Engineer: The target is a globin from Rhodobacterales: MSITEHELRMVQACLDRLRDDFDTRSMYFYDALFTRAPHLKSMFRDDLAGQGMKFMSTLDTIVLKLDNEDALASRYKGLGDMHATIGVEAADFQPMEEALIDTMRDALGDDFTPELETAWRKAYAIVSENMIRRGGMTR

The starting minibinder is: PPPSPFSSDEQRALLFAAFLDTAARLQDGDEESDEGAFDFFKKMTRFLEEEGLGDLKRIFLLFFSLLLVVVVDDDDVIERFKRRL

In silico complex, binder last:
Amino acid sequence: MSITEHELRMVQACLDRLRDDFDTRSMYFYDALFTRAPHLKSMFRDDLAGQGMKFMSTLDTIVLKLDNEDALASRYKGLGDMHATIGVEAADFQPMEEALIDTMRDALGDDFTPELETAWRKAYAIVSENMIRRGGMTR
Amino acid sequence: PPPSPFSSDEQRALLFAAFLDTAARLQDGDEESDEGAFDFFKKMTRFLEEEGLGDLKRIFLLFFSLLLVVVVDDDDVIERFKRRL
């Protein structure tokens, strides 16, 4: 259950194509959100224009760093316990996966390629399974 | 009159915006930016509960967790997060 080298290269190529376009899309996205809910604006960072590059950096980091599950064991345990505290059960992770994927698909449009979806689903599976296994959530 | 409920599209937009903001804070990589992300989590989850969007709180914790696992280079990050809550 790891991201393959091929999938990594495909995701990185997809992210390279996104870099120039994403800041424009994210600004439109924020404008729509703050028109709907103007009181939220003060909660968000003032430097919204630069967030596209940071988002792309974050995706690269997620894709590159999920290989070593044992090195992250204490994080998974702590996060699993936090999910249990707010009432999340192991079965809830399946509909939450679909919510994450739908959120990414809506935001990225045509740039949410099958390869990127596969990488996100693998990243999600690694994280959720480790939180379930190592945390306090029972079946 | 009270504002309309968030539609499904608006809920996903809110989640994505929250994910972007969190990622930006954590990618800066210093302790002050991390603490800013924890404070943002607290404010956003309070907002979600007040709006009757408690299901989104669970999903946002998931997004936040993904970032805390891989983006922050600090073995104590979860303990710091718990302490800030």

Analyst: All structures and outcomes here are computed predictions, not laboratory measurements.

Engineer: What does R12K+F16M+R25W+D74E do to the binder?

Analyst: Computed binding goes down sharply, leaving no reliable pose. In the starting design, F16 on helix 1 sits among target F22, F29 and F55. A flexible methionine may fill that aromatic pocket poorly, though any of the four mutations could contribute.

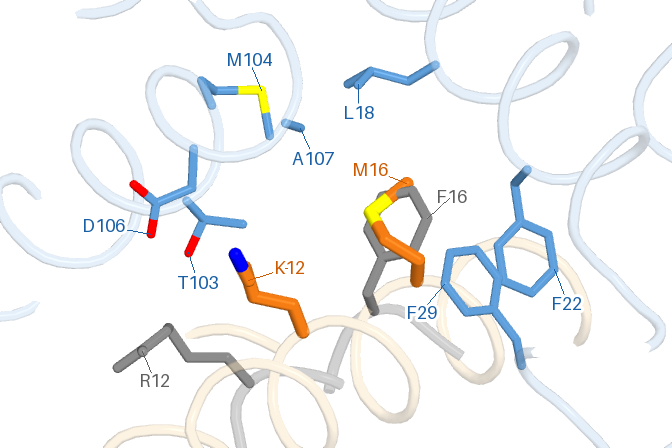
Binder F16M and R12K near target F22, F29 and D106, with old side chains gray, new ones orange and target residues blue. The close-ups each come from a single predicted structure, whose polar contacts are dashed; only those that persist from model to model count as bonds in the text.

Engineer: And E10D+F19Y+R25Y+S65A?

Analyst: It scores far below the incumbent and cannot be placed with confidence. Binder E10 forms a salt bridge with target R36, which a shorter aspartate may struggle to reach. F19Y also adds a polar hydroxyl to a ring that lay against target F55 and W120.

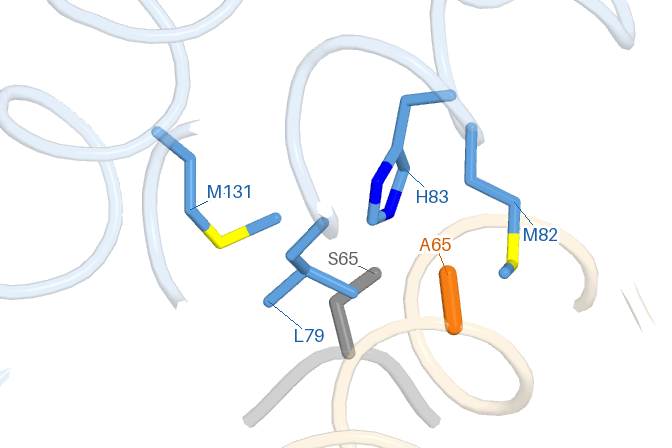
Binder S65A near target L79, M82, H83 and M131.

Engineer: What about A23R+D28E+F40I+D75N?

Analyst: This mutant comes out far behind in the prediction, with no settled pose. Binder A23 rests against target T58, where arginine may be too bulky. The other mutations alter residues that pair with target R45, K54 and R75 or cover target M43 and F44.

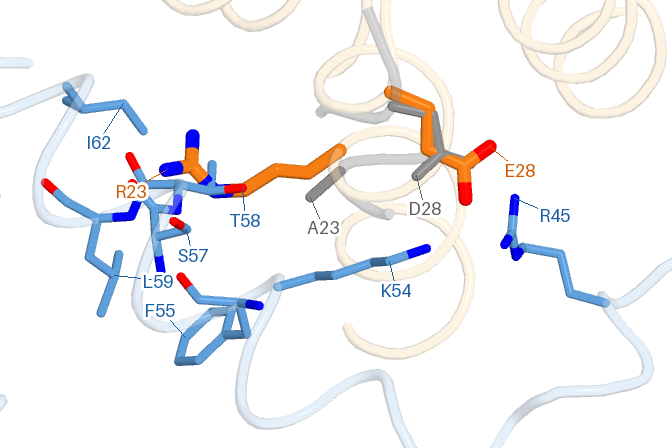
Binder A23R and D28E, overlaid on the incumbent's pose, near target R45, K54 and T58.

Engineer: How does Q27F+F40K fare?

Analyst: It underperforms badly in silico, and its placement is uncertain. Phenylalanine cannot make binder Q27's hydrogen bond to target T58, and F40K puts a charge on helix 2 facing the greasy target M43 and F44. Either could be costly.

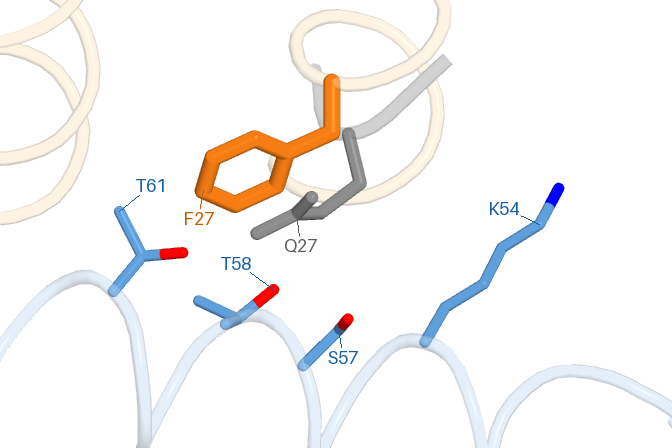
Binder Q27F, overlaid on the incumbent's pose, near target K54, S57 and T58.

Engineer: And L15K+D21L?

Analyst: It is expected to be a much weaker binder, with no dependable pose. Binder L15 only grazes target T103, but D21 hydrogen-bonds to the backbone of target R45. Leucine's side chain cannot do that, which may be part of the loss.

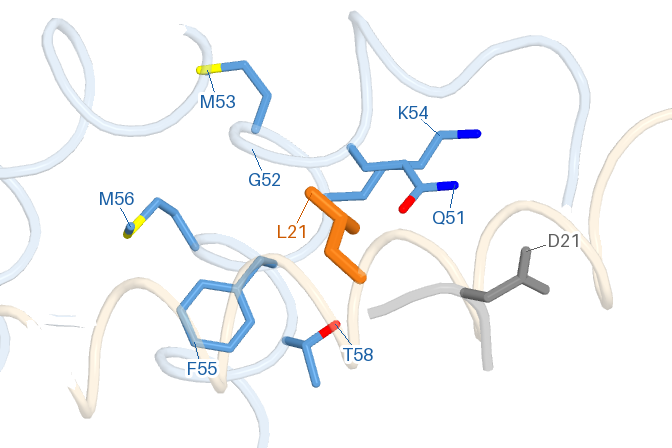
Binder D21L, overlaid on the incumbent's pose, with target Q51, K54 and F55.

Engineer: What happens with R12D+V70F?

Analyst: It scores about level with the incumbent, which stays. Binder position 12 loses its salt bridge to target D106, while F70 on helix 3 keeps target I62 and K65 and reaches L72, Y76 and V127. A loss and a gain may be cancelling.

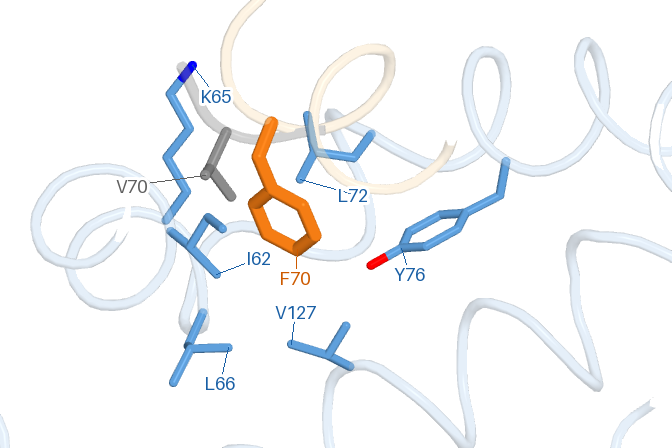
Binder V70F among target I62, K65, L72, Y76 and V127.

Engineer: And R12E+A18E?

Analyst: Computed binding drops steeply, and no clear pose emerges. R12E places an acid by target D102 and D106, where repulsion is plausible, and A18E adds a charge near the hydrophobic target F44.

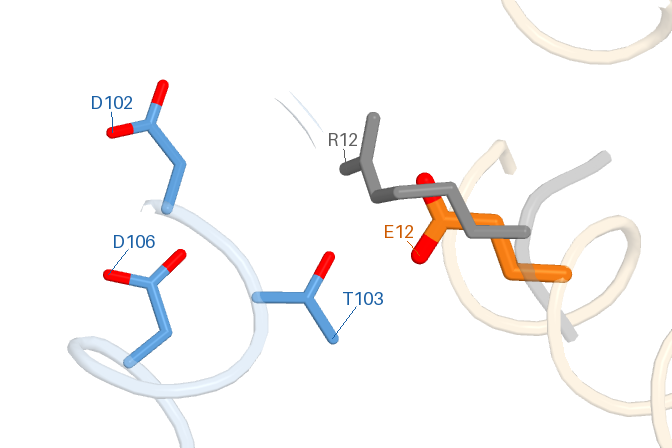
Binder R12E near target D102, T103 and D106.

Engineer: What does F19V+L20F+L61I+D74S give?

Analyst: It falls far behind in the prediction, without a trustworthy pose. Binder F19 and L20 both lie against target F55, so shrinking one and enlarging the other may spoil the fit. Their effect cannot be separated from the other two mutations.

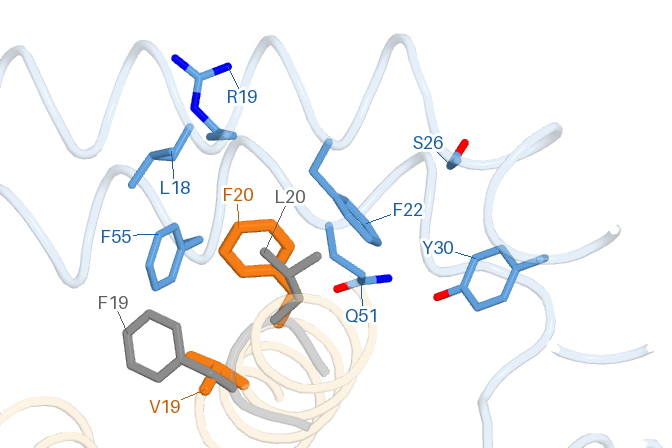
Binder L20F and F19V near target F22, Y30 and F55.

Engineer: How about P5W+R12Y?

Analyst: That scores far below the incumbent, and its position is unresolved. Binder P5, in the opening loop, hydrogen-bonds through its backbone to target R36. Tryptophan may disturb that loop, and Y12 lacks the charge that paired with target D106.

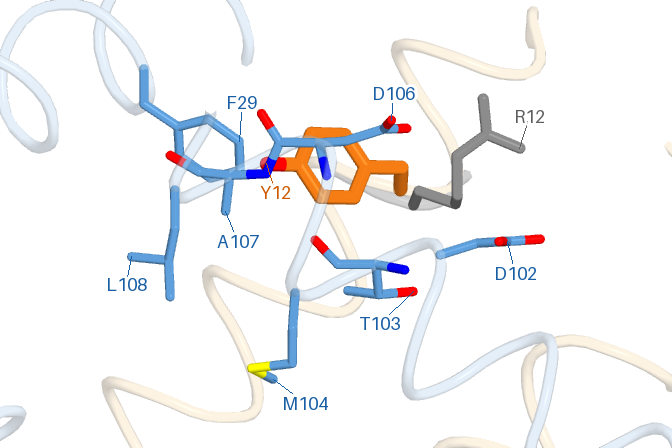
Binder R12Y, overlaid on the incumbent's pose, near target D102, T103 and D106.

Engineer: And R12I+A18V+F47Y+L61K?

Analyst: It underperforms in silico. Binder Y47 gains a hydrogen bond to target H39, and K61 gains one to the backbone of target I86. However, binder I12 makes no lasting contact and F16 leaves target F55, losses that may outweigh the new bonds.

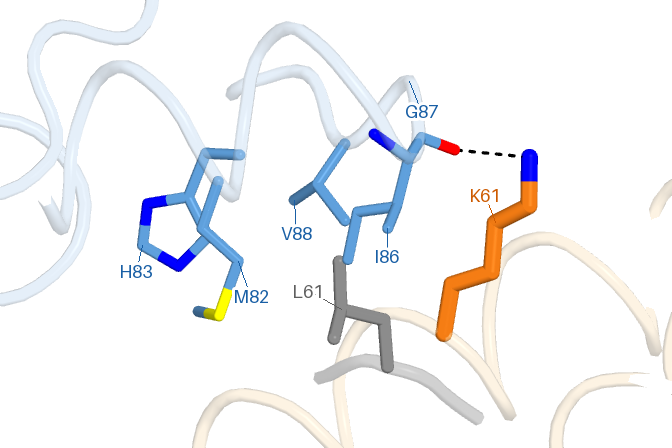
Binder L61K near target H83, I86 and G87.

Engineer: What about S4H+E10D+L68F+V72D?

Analyst: Computed binding goes far down, with no credible pose. E10D again shortens the partner of target R36. Binder L68 and V72 hold target R75 through their backbones, so those contacts say little about swapping their side chains.

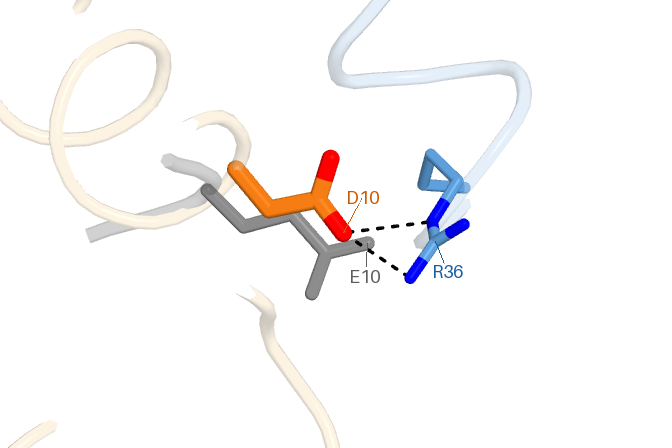
Binder E10D beside target R36.

Engineer: And L68M+V70A?

Analyst: This is expected to be a weaker binder. Binder M68 touches target L79 but gives up the backbone bond to R75. Binder A70 bonds through its backbone to target K65 yet packs only against I62, suggesting that alanine underfills this hydrophobic site.

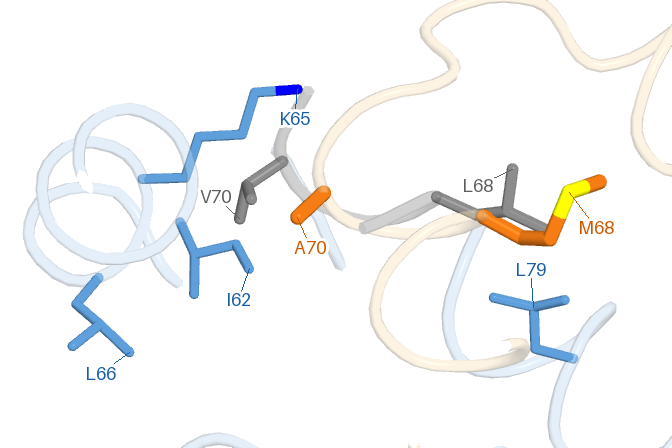
Binder V70A and L68M near target I62, K65, L66 and L79.

Engineer: How does D21E+V69G do?

Analyst: It comes out behind in the prediction. Binder E21 keeps the old contacts and adds a hydrogen bond to target Q51. V69G is the likelier cause, since it loses packing against target L72 and Y76, and glycine may loosen helix 3.

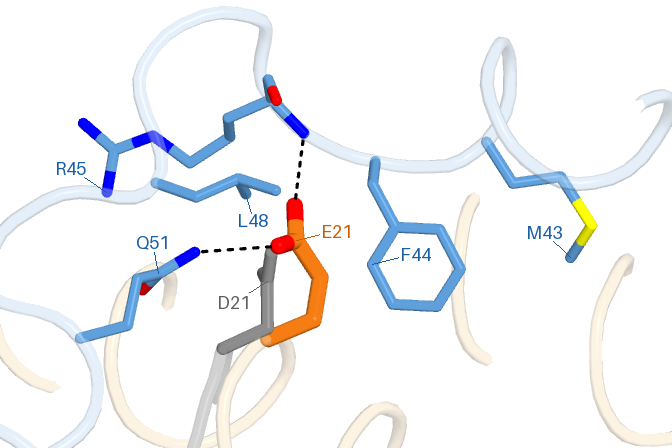
Binder D21E near target F44, R45 and Q51.

Engineer: And P5S+S65Y?

Analyst: Computed binding goes up, and this mutant becomes the incumbent. Binder S65 on helix 3 touched only target L79, whereas Y65 spreads across target M82, H83, I86, V88, M131 and M137. Binder S5 still hydrogen-bonds to target R36. Filling that largely hydrophobic pocket probably explains the gain, though neither mutation appears alone.

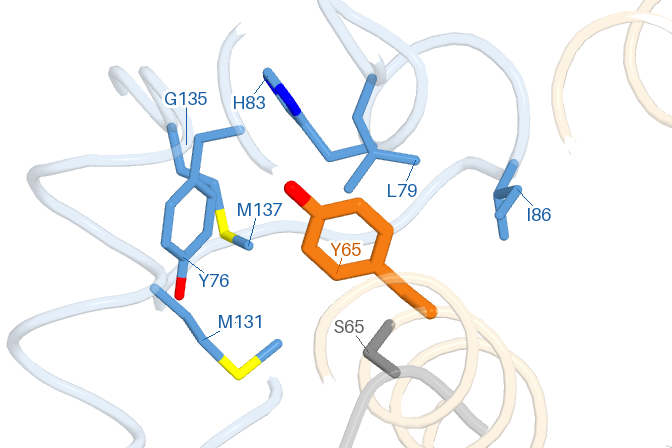
Binder S65Y among target L79, H83, I86, M131 and M137.

Engineer: What does E10D+A13L+F47I+L68H do on that background?

Analyst: It scores far below the new incumbent and has no convincing pose. Binder A13 lies against target F29, where leucine may not fit, and F47I removes a ring from target L40. E10D is also present again.

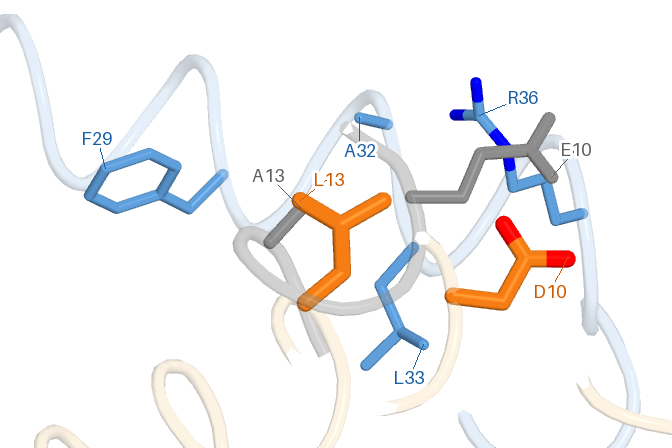
Binder A13L and E10D near target F29, L33 and R36.

Engineer: And E10D+F81T?

Analyst: It underperforms heavily in silico, with its placement in doubt. F81T takes away helix 4's aromatic cover for target M82 and I86. Every mutant carrying E10D has fallen sharply, which suggests that reach to target R36 matters, but other mutations always accompany it.

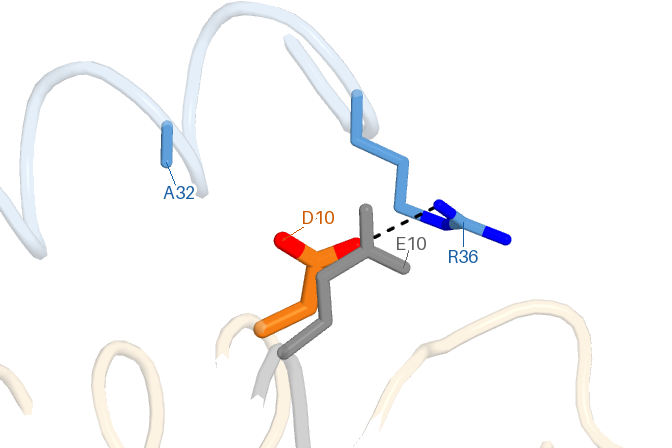
Binder E10D near target A32 and R36.

Engineer: What about F40Y+M44S+R58M+L67Y?

Analyst: A much weaker binder is expected, and the pose is unreliable. In the incumbent, R58 forms salt bridges with target E89 and D92, which methionine cannot replace. Binder F40 and M44 cover target M43 and F44, a patch that more polar side chains may suit poorly.

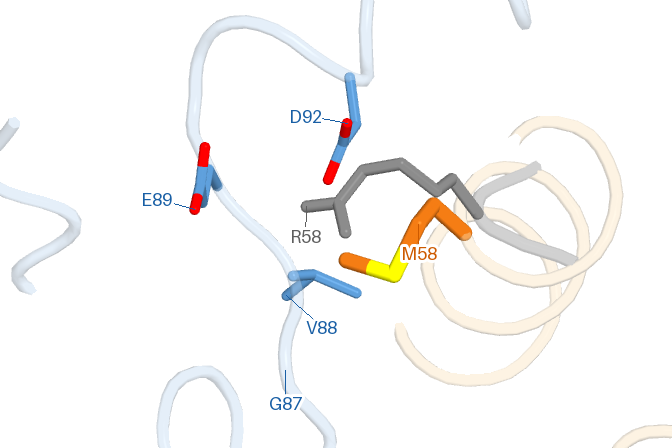
Binder R58M, overlaid on the incumbent's pose, near target G87, E89 and D92.

Engineer: And D21N+A23S+R25Y+V70F?

Analyst: It comes out far ahead in the prediction and becomes the incumbent. Binder V70 packed against target T61 and I62, while F70 fits among target I62, K65, L72, V127 and M131. On helix 1, N21 preserves the bond to the target R45 backbone, S23 shifts from target T58 to F55, and Y25 stays against target R45 but loses the bond to M43.

The larger ring at binder position 70 is a plausible contributor, consistent with the decline for the alanine mutant and the level result alongside R12D. Still, the gain belongs to all four mutations together.

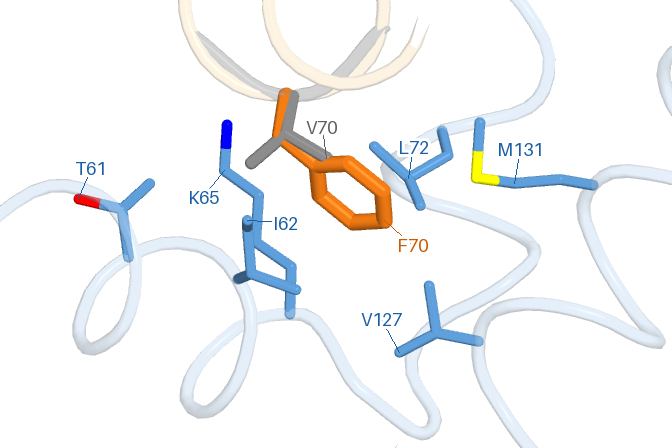
Binder V70F among target I62, K65, L72, V127 and M131.

Engineer: How does R12Y+L14W fare?

Analyst: Computed binding goes down sharply. Binder R12 bridged target D102 and D106, whereas Y12 only rests on target T103. Binder W14 keeps the contact with target L33, but F16 loses target A99 and L100. The missing charge is a likely factor, though tryptophan's bulk may also matter.

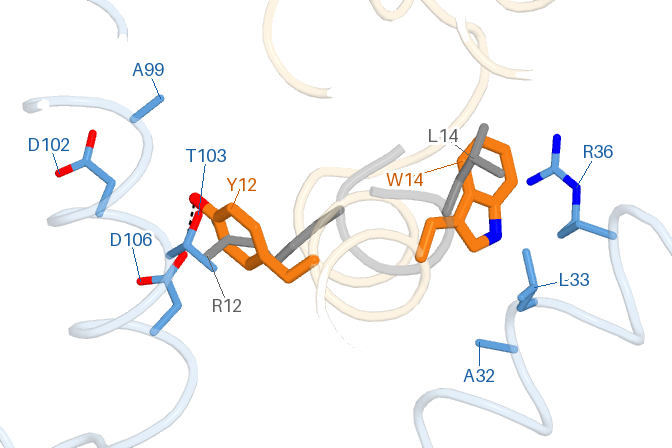
Binder R12Y and L14W near target L33, D102, T103 and D106.

Engineer: Which design is best overall?

Analyst: The one carrying P5S+D21N+A23S+R25Y+S65Y+V70F, which scores far above the start and has a confidently predicted interface: PPPSSFSSDEQRALLFAAFLNTSAYLQDGDEESDEGAFDFFKKMTRFLEEEGLGDLKRIFLLFFYLLLVFVVDDDDVIERFKRRL

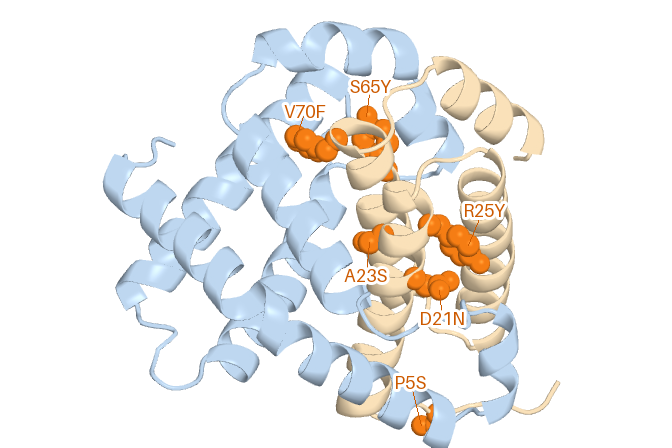
The final complex, with the target pale blue, the binder pale orange and side chains that differ from the start as orange spheres.

Engineer: What does this target want from a binder?

Analyst: The predictions favor a broad hydrophobic surface edged with complementary charges. On helix 1, binder F16, F19 and L20 gather around target F55. On helix 2, F40 and M44 cover target M43 and F44. On helix 3, both improvements include a small residue becoming aromatic: Y65 by target H83 and I86, and F70 by target I62 and V127.

Around that core, they favor arginine at binder position 12 for target D102 and D106, arginine at 58 for target E89 and D92, and glutamate at 10 for target R36. Binder position 21 appears to suit a polar side chain that can bond to the target R45 backbone.

They disfavor mutants that shorten, remove or reverse those charges, put charges against the hydrophobic patches, add bulk at binder positions 13 or 23, or shrink 69, 70 or 81. Because every mutant combines mutations, each of these single-position preferences remains an inference.